Researcher: The target is a NifU family protein from Streptosporangiales bacterium, possibly just one domain of it.

Target sequence: MKPSQAELDDLLAPMREALRADGADVEVLDWDDQSLSVRLVLESVDCEECVLPRASLEQTMLTMLQPGYTGLQDVRLTDPRESGSRA

Starting minibinder sequence: SRAIYNMLKYVEKTLLPNNPDATLPFLIHERKRSFIKAKREGRLTGEVIRILDQVKEKLDEAEEYQKAGPGYREEMIEALREAIHLLKQIV

Predicted structure:
Amino acid sequence: MKPSQAELDDLLAPMREALRADGADVEVLDWDDQSLSVRLVLESVDCEECVLPRASLEQTMLTMLQPGYTGLQDVRLTDPRESGSRA
Amino acid sequence: SRAIYNMLKYVEKTLLPNNPDATLPFLIHERKRSFIKAKREGRLTGEVIRILDQVKEKLDEAEEYQKAGPGYREEMIEALREAIHLLKQIV
């Protein structure tokens, strides 16, 4: 069973607190019983390099969420730092 | 800051025991973040620099244990825990 919105917000709170210390945040895009899709919000960030790279942030979130998000197998983070890197 | 200290506590309790391989890059990044923040905030004292150097030493040790394989998993975790405790002193 996927967590409710309220349950998911509670599970994300520690990560959001840390991100907000740098002016960042995450926005939940969608979720089900095995997957969570989020977008990294960088609008107010002064130091983008202070925010974890996408892959590390995905693995950190996956590991930290799993105790309360039973069955979670995948976290997909949409990272604007990567989408703007065209040659 | 209080939020970063709380994250380090949570990392020590949750991320470190369950995924030390992800904890290593997390702490490498946190050391970098701590340096940048201390410098921008005018807090980059000799003591903070010394502590950040000690963090690097422990992360280098953890990286070597990671490379050495599963037989050194406990040593890797202990080096990472020491790095966390050092970082907690300067957040």

Modeller: All structures and outcomes here are computed predictions, and none rests on a measured affinity.

Researcher: Categorise N6W, in the binder's first helix: is it predicted to be affinity-enhancing, affinity-reducing or affinity-neutral?

Modeller: Strongly affinity-reducing, by prediction. Binder N6 only grazes target E17, and tryptophan finds no stable partner. Elsewhere, binder Y10 loses touch with target P14, and binder N19 no longer nestles against target T63. The bulky ring may disturb how the helix sits while adding nothing itself. The starting design remains the running best.

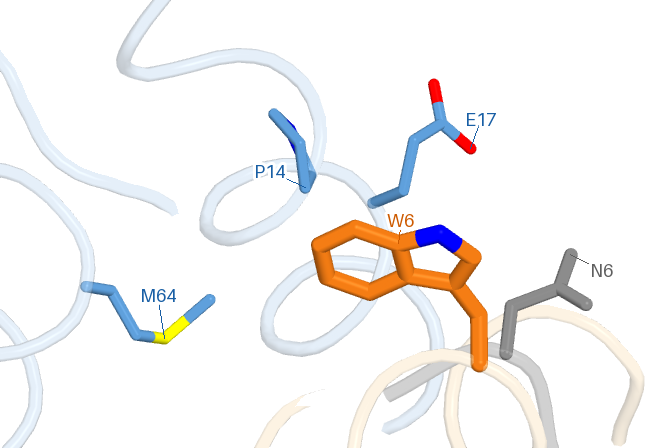
Close-up of N6W with target P14, E17 and M64, showing the old side chain in gray, the new one in orange and target residues in blue. Throughout, dashed lines are the polar contacts of just the one model drawn; some don't hold up in repeat predictions, and the text doesn't count them.

Researcher: Would A3R, near the start of that helix, hurt how this binder sticks to the target?

Modeller: No, it is predicted to help. Alanine simply rests against target E17, whereas arginine forms a salt bridge with it and lies along target R20 and A21. The charge pairing and longer reach may outweigh some losses: binder M7 leaves target M15 and M64, and binder Y10 gives up its hydrogen bond to the M64 backbone. A3R joins the running best.

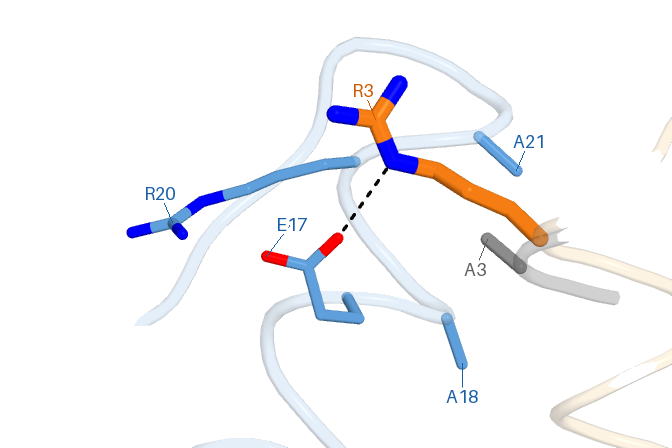
Close-up of A3R with target E17, A18, R20 and A21.

Researcher: Assume F26Y is introduced in the second helix. Is binding predicted to drop?

Modeller: No, it's predicted to rise. Either ring sits against target L52 and T60, and the added hydroxyl shows no hydrogen bond to the target. Binder M7 does regain target M15 and M64, so the benefit may come from a subtle reseating of the binder. F26Y is carried forward alongside A3R.

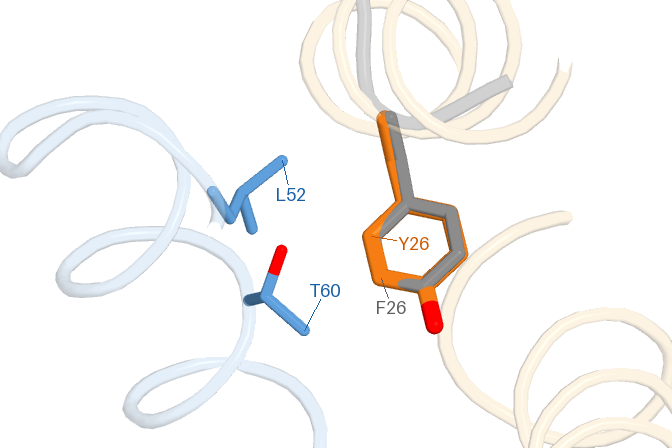
Close-up of F26Y with target L52 and T60.

Researcher: Characterise the binding outcome of Y10K, in the first helix.

Modeller: Greatly impaired binding is predicted. Tyrosine covers target P14 and M64, but in this variant lysine holds no lasting contact and the binder shifts. Binder M7 trades target M15, A18 and M64 for P14 and E17, while binder P25 meets target T63. In this sequence, losing the ring appears to unseat the helix from a nonpolar patch. The running best keeps Y10.

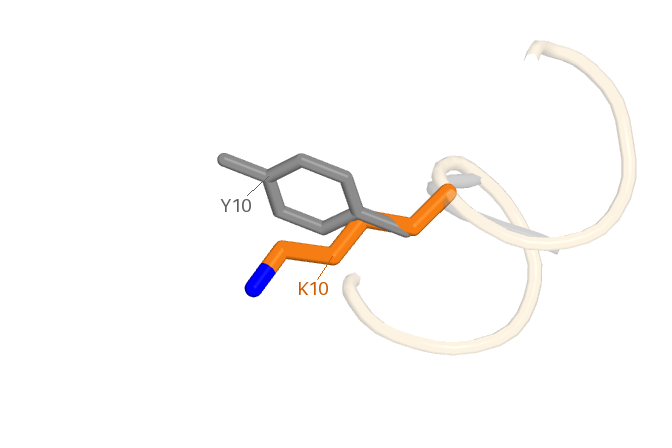
Close-up of Y10K with the binder models overlaid and no target residues drawn.

Researcher: Give a verdict on R3E together with the loop edit N19F: tighter, looser or the same binding?

Modeller: Far looser, the prediction says, with no trustworthy placement of the binder. In the running best, R3 pairs with target E17 and N19 hydrogen-bonds to target T63. Glutamate would put like charges together, and phenylalanine cannot make that hydrogen bond. Either could be responsible, and neither is kept.

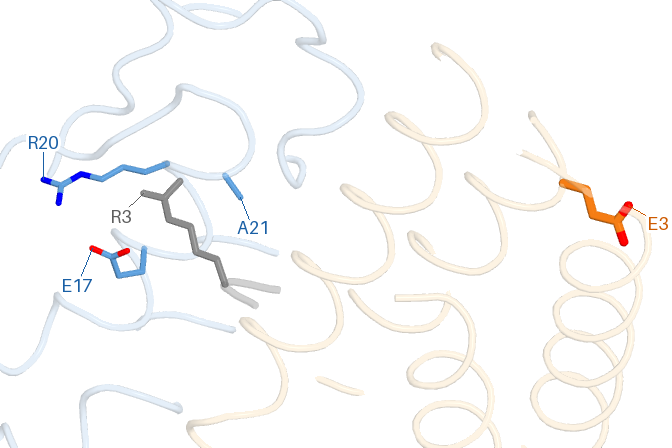
Close-up of R3E, overlaid on the earlier pose, with target E17, R20 and A21.

Researcher: Classify the effect of H29F, in the second helix, on interface affinity: enhancing, neutral or detrimental?

Modeller: Predicted to be severely detrimental. The variant has no reliable bound structure. Binder H29 hydrogen-bonds to the target backbone at C50 and L52 while fitting against the stretch from C50 to P53. Phenylalanine offers a ring without nitrogens, which suggests that this site needs polar bonding as well as shape. H29 stays.

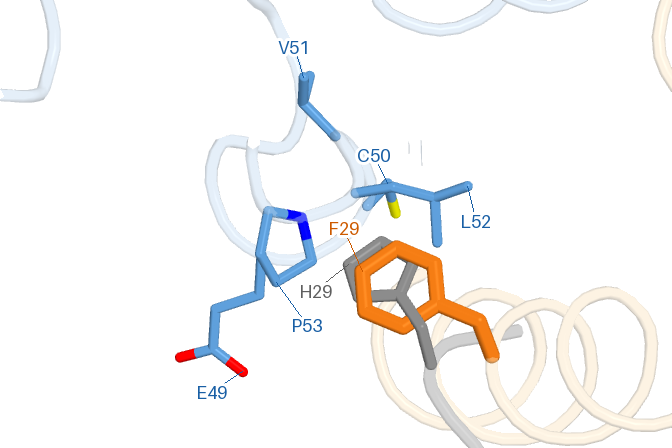
Close-up of H29F with target E49, C50, V51, L52 and P53.

Researcher: Which category fits L15M, in the first helix: affinity-enhancing, affinity-reducing or affinity-neutral?

Modeller: Sharply affinity-reducing in the model. Leucine leans on target T60 and T63, and methionine keeps both while also reaching target M64. However, binder T14 loses M64 and binder H29 loses target P53. Leucine's branched shape may set the spacing better than a flexible chain, so an extra local contact need not be a gain. The edit is dropped.

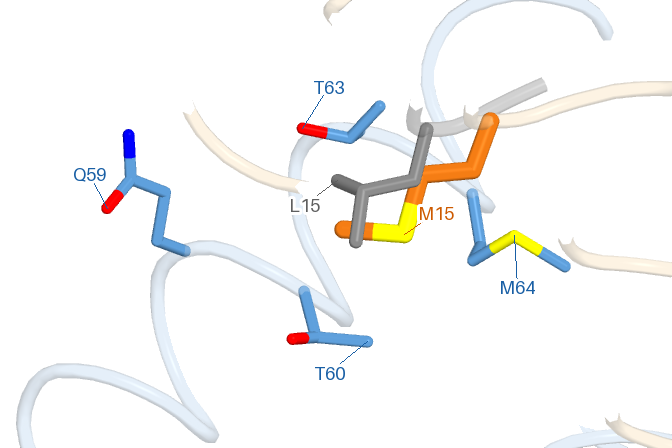
Close-up of L15M with target Q59, T60, T63 and M64.

Researcher: Would Y26H with R40I, both in the second helix, hurt binding?

Modeller: Yes, the pair is predicted to hurt badly, leaving the binder's position uncertain. Binder Y26 normally lies against target L52 and T60, and binder R40 against target C47. Histidine is a smaller, more polar ring, and isoleucine lacks arginine's reach and charge. Their effects cannot be separated here, and the running best is unchanged.

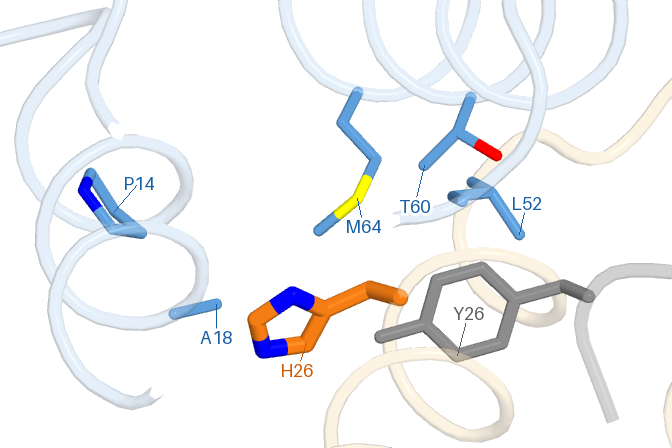
Close-up of Y26H, overlaid on the earlier pose, with target P14, A18, L52, T60 and M64.

Researcher: Assume K37E is made in that same helix. Is binding predicted to drop?

Modeller: Yes, it's predicted to drop steeply. Binder K37 forms a salt bridge with target D22, while glutamate has no consistent contact. Reversing the charge probably replaces attraction with repulsion, so K37 is retained.

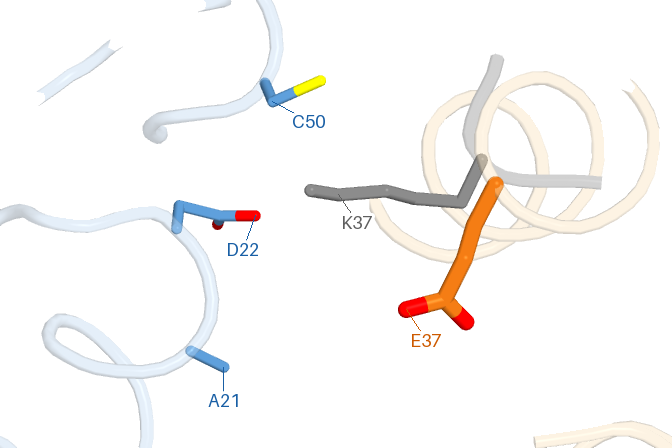
Close-up of K37E with target A21, D22 and C50.

Researcher: How would you characterise the binding outcome of K37R?

Modeller: Impaired binding is expected. Arginine preserves the salt bridge to target D22, but binder H29 loses its hydrogen bond to the target L52 backbone, and binder I36 comes away from target E49 and C50. Binder M7 gains target P14, and binder Y10 recovers its bond to the target M64 backbone, evidently without compensating. The larger charged group may nudge the second helix out of place. Lysine stays.

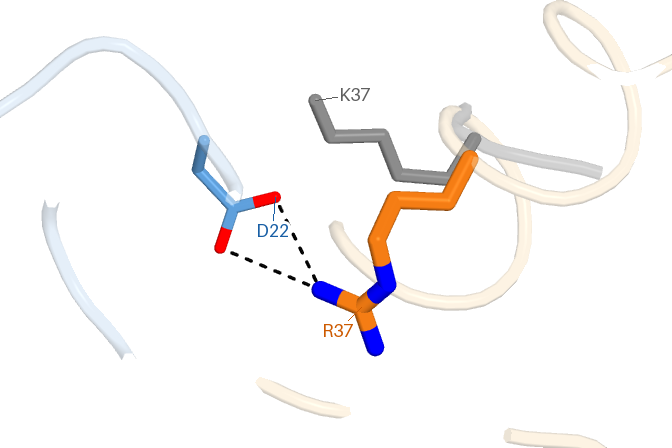
Close-up of K37R, with the binder models overlaid, and target D22.

Researcher: What is the verdict on H29L plus I36R: tighter, looser or the same?

Modeller: Much looser, as modelled. The binder adopts a different pose in which neither new side chain keeps hold of the target. Gone are H29's bonds to the target backbone at C50 and L52, and I36's fit against target E49 and C50. Leucine cannot supply those bonds and arginine changes both size and charge, but the blame cannot be divided. Both edits are discarded.

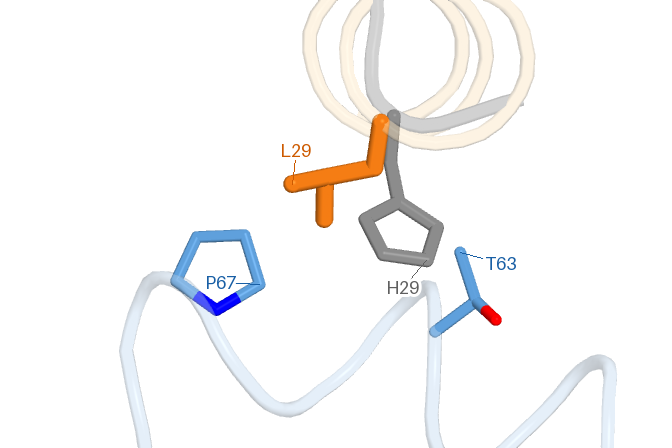
Close-up of H29L, with the binder models overlaid, and target T63 and P67.

Researcher: Classify I36R combined with K37R: enhancing, neutral or detrimental?

Modeller: Highly detrimental by prediction, and no dependable pose emerges. These edits replace the isoleucine beside target E49 and C50 and the lysine paired with target D22. K37R alone is already unfavorable, and a long charged neighbor may crowd the site further, though I36R is not isolated here. The running best stands.

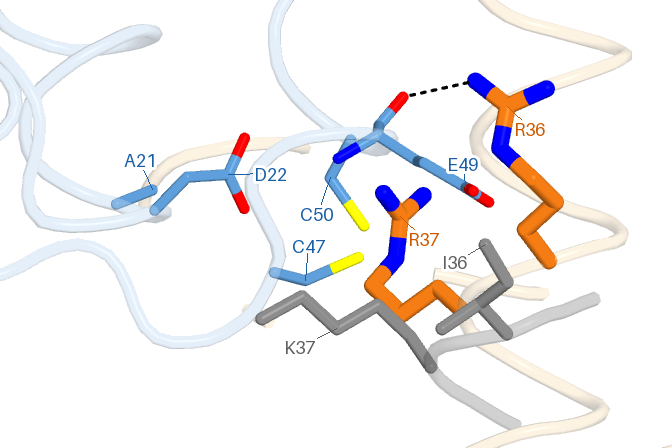
Close-up of I36R and K37R with target A21, D22, C47, E49 and C50.

Researcher: Categorise I36V on its own: affinity-enhancing, affinity-reducing or affinity-neutral?

Modeller: The prediction is strongly affinity-reducing. Isoleucine spans target E49 and C50, while valine reaches only C50. Valine is just one carbon smaller, so the size of the penalty suggests that this spot needs to be filled closely. I36 remains.

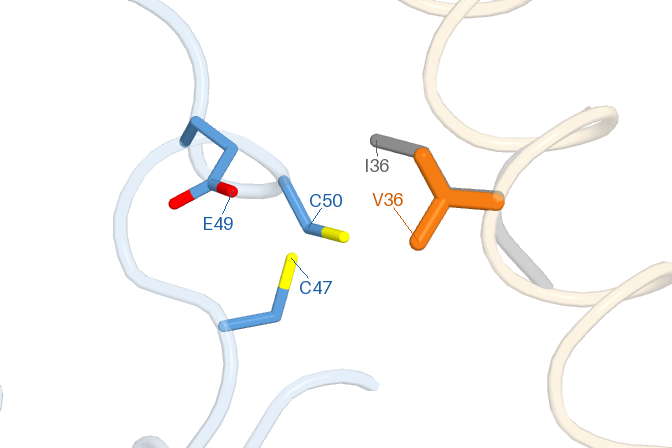
Close-up of I36V with target C47, E49 and C50.

Researcher: Would I4V and N18L, at opposite ends of the first helix, hurt how the binder sticks?

Modeller: No, the model expects no real effect. Binder I4 rests on target A21, which valine only brushes. Conversely, binder N18 hardly meets target T63, whereas leucine settles against T63 and P67. Binder V11 also picks up target M64. A loss and a gain may cancel, or both edits may matter little. Neither is carried forward.

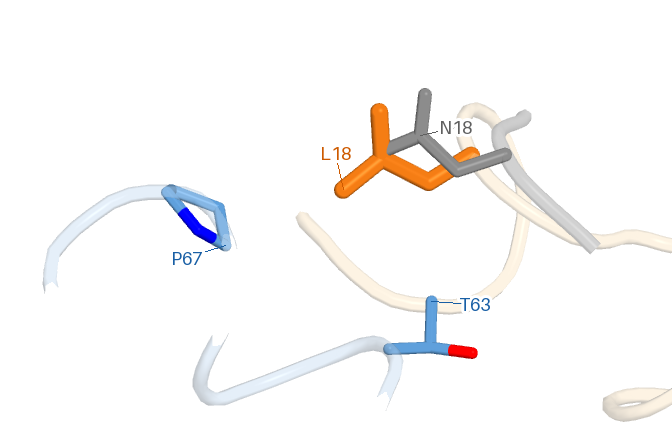
Close-up of N18L with target T63 and P67.

Researcher: Assume H29V is introduced. Is binding predicted to drop?

Modeller: Yes, a large drop is predicted, with no convincing docked arrangement. Valine is too short to be likely to cover target C50 through P53 as histidine does, and its side chain cannot hydrogen-bond to the backbone there. Like the phenylalanine variant, this points to a need for a polar ring. H29 is kept.

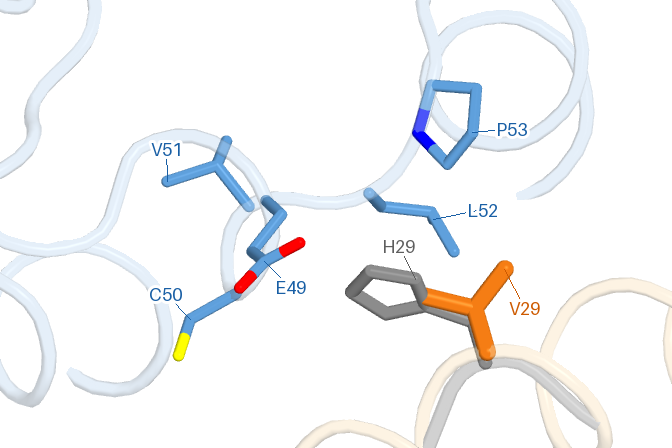
Close-up of H29V, overlaid on the earlier pose, with target E49, C50, V51, L52 and P53.

Researcher: Characterise the binding outcome of R3H.

Modeller: Heavily impaired binding, according to the prediction. Histidine still touches target E17, but arginine's salt bridge and its contact with target A21 disappear. Binder I4 gains target A18. A shorter, mostly uncharged ring seems a poor substitute for arginine in this sequence, and the running best keeps R3.

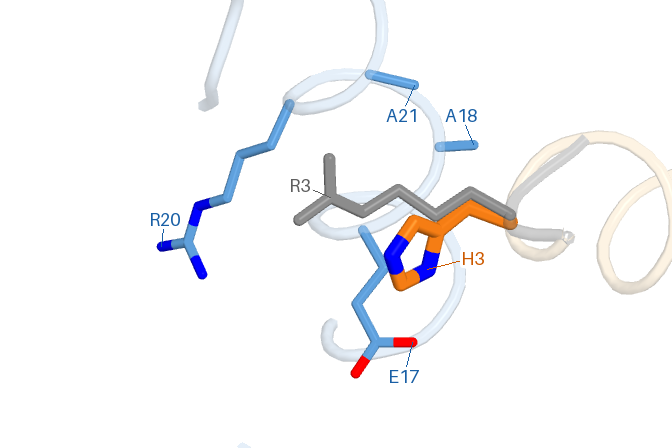
Close-up of R3H with target E17, A18, R20 and A21.

Researcher: Give a verdict on R3A together with Y10K: tighter, looser or the same?

Modeller: Tighter, in the prediction. Alanine gives up the salt bridge and target A21, merely resting against target E17, and binder I4 gains target A18. This time K10 lies against target P14 and M64, as tyrosine does, presumably using the nonpolar part of its chain. Since Y10K fares so poorly alongside R3, the two positions appear coupled: perhaps a small residue at 3 lets the helix sit where lysine can reach. The pair enters the running best.

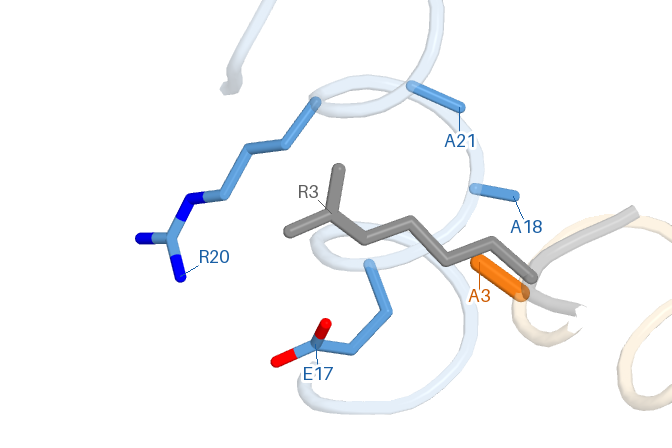
Close-up of R3A with target E17, A18, R20 and A21.

Researcher: Classify the loop edit N19H: enhancing, neutral or detrimental?

Modeller: Very detrimental, as computed, and the binder cannot be placed with confidence. Binder N19 both touches and hydrogen-bonds to target T63. Histidine can also form hydrogen bonds, but its bulkier ring may not fit the required geometry. N19 stays.

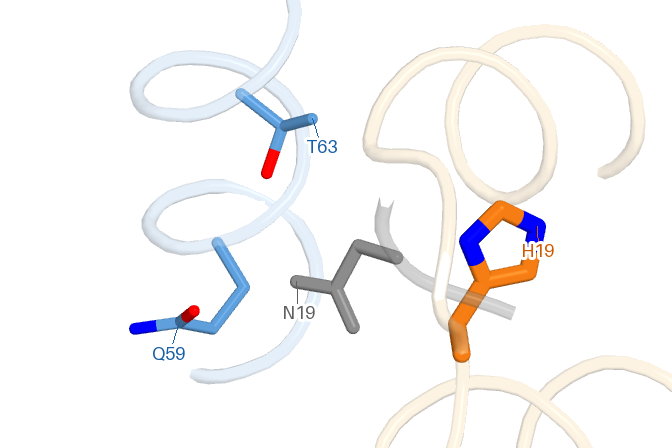
Close-up of N19H, overlaid on the earlier pose, with target Q59 and T63.

Researcher: Is L15A affinity-enhancing, affinity-reducing or affinity-neutral?

Modeller: It is predicted to be strongly affinity-reducing. Alanine keeps target T63 and touches M64, but loses leucine's contact with T60. Binder V11 gains target M64 and binder R40 forms a salt bridge with target D46, yet binder H29 loses target P53, just as it does with L15M. That shared loss suggests leucine helps seat the second helix too. The edit is not adopted.

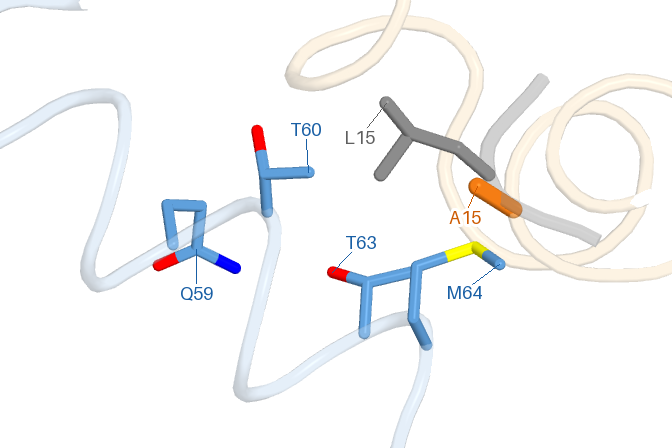
Close-up of L15A with target Q59, T60, T63 and M64.

Researcher: Which design comes out best overall?

Modeller: The variant that adds R3A and Y10K. Position 3 is back to alanine, so it differs from the start only by Y10K and F26Y. It has a confidently modelled interface and is predicted to bind far better than the starting design.

Final sequence: SRAIYNMLKKVEKTLLPNNPDATLPYLIHERKRSFIKAKREGRLTGEVIRILDQVKEKLDEAEEYQKAGPGYREEMIEALREAIHLLKQIV

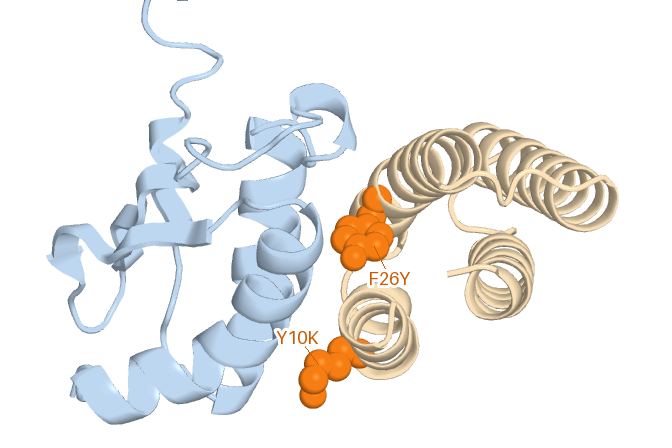
The whole final complex, with the target in pale blue, the binder in pale orange and side chains that differ from the start as orange spheres.

Researcher: What does this target want from a binder?

Modeller: The predictions favor two closely fitted helices. On the first, binder A3, I4, M7, K10 and T14 cover the largely nonpolar target surface formed by P14, M15, E17, A18, A21 and M64. Positions 3 and 10 are best chosen together: arginine works with tyrosine, and alanine with lysine does better still. Against target T60 and T63, the favored side chain is leucine at binder position 15, with asparagine at 19 hydrogen-bonding to T63.

On the second helix, the predictions favor tyrosine at 26 against target L52 and T60, histidine at 29 bonding to the target backbone at C50 and L52, and isoleucine at 36 filling the space by target C47, E49 and C50. Target D22 calls for positive charge, supplied by binder R33 and K37, with lysine preferred to arginine at 37. Binder K32 against target E49 and R40 by target D46 and C47 complete the interface, although their individual worth is not established.

The predictions argue against tryptophan at binder position 6, histidine at 3 or 19, nonpolar replacements at 29 and negative charge facing target D22. They also discourage assuming that similar residues are interchangeable: L15M, I36V and K37R all preserve the general chemistry, yet each is expected to weaken binding.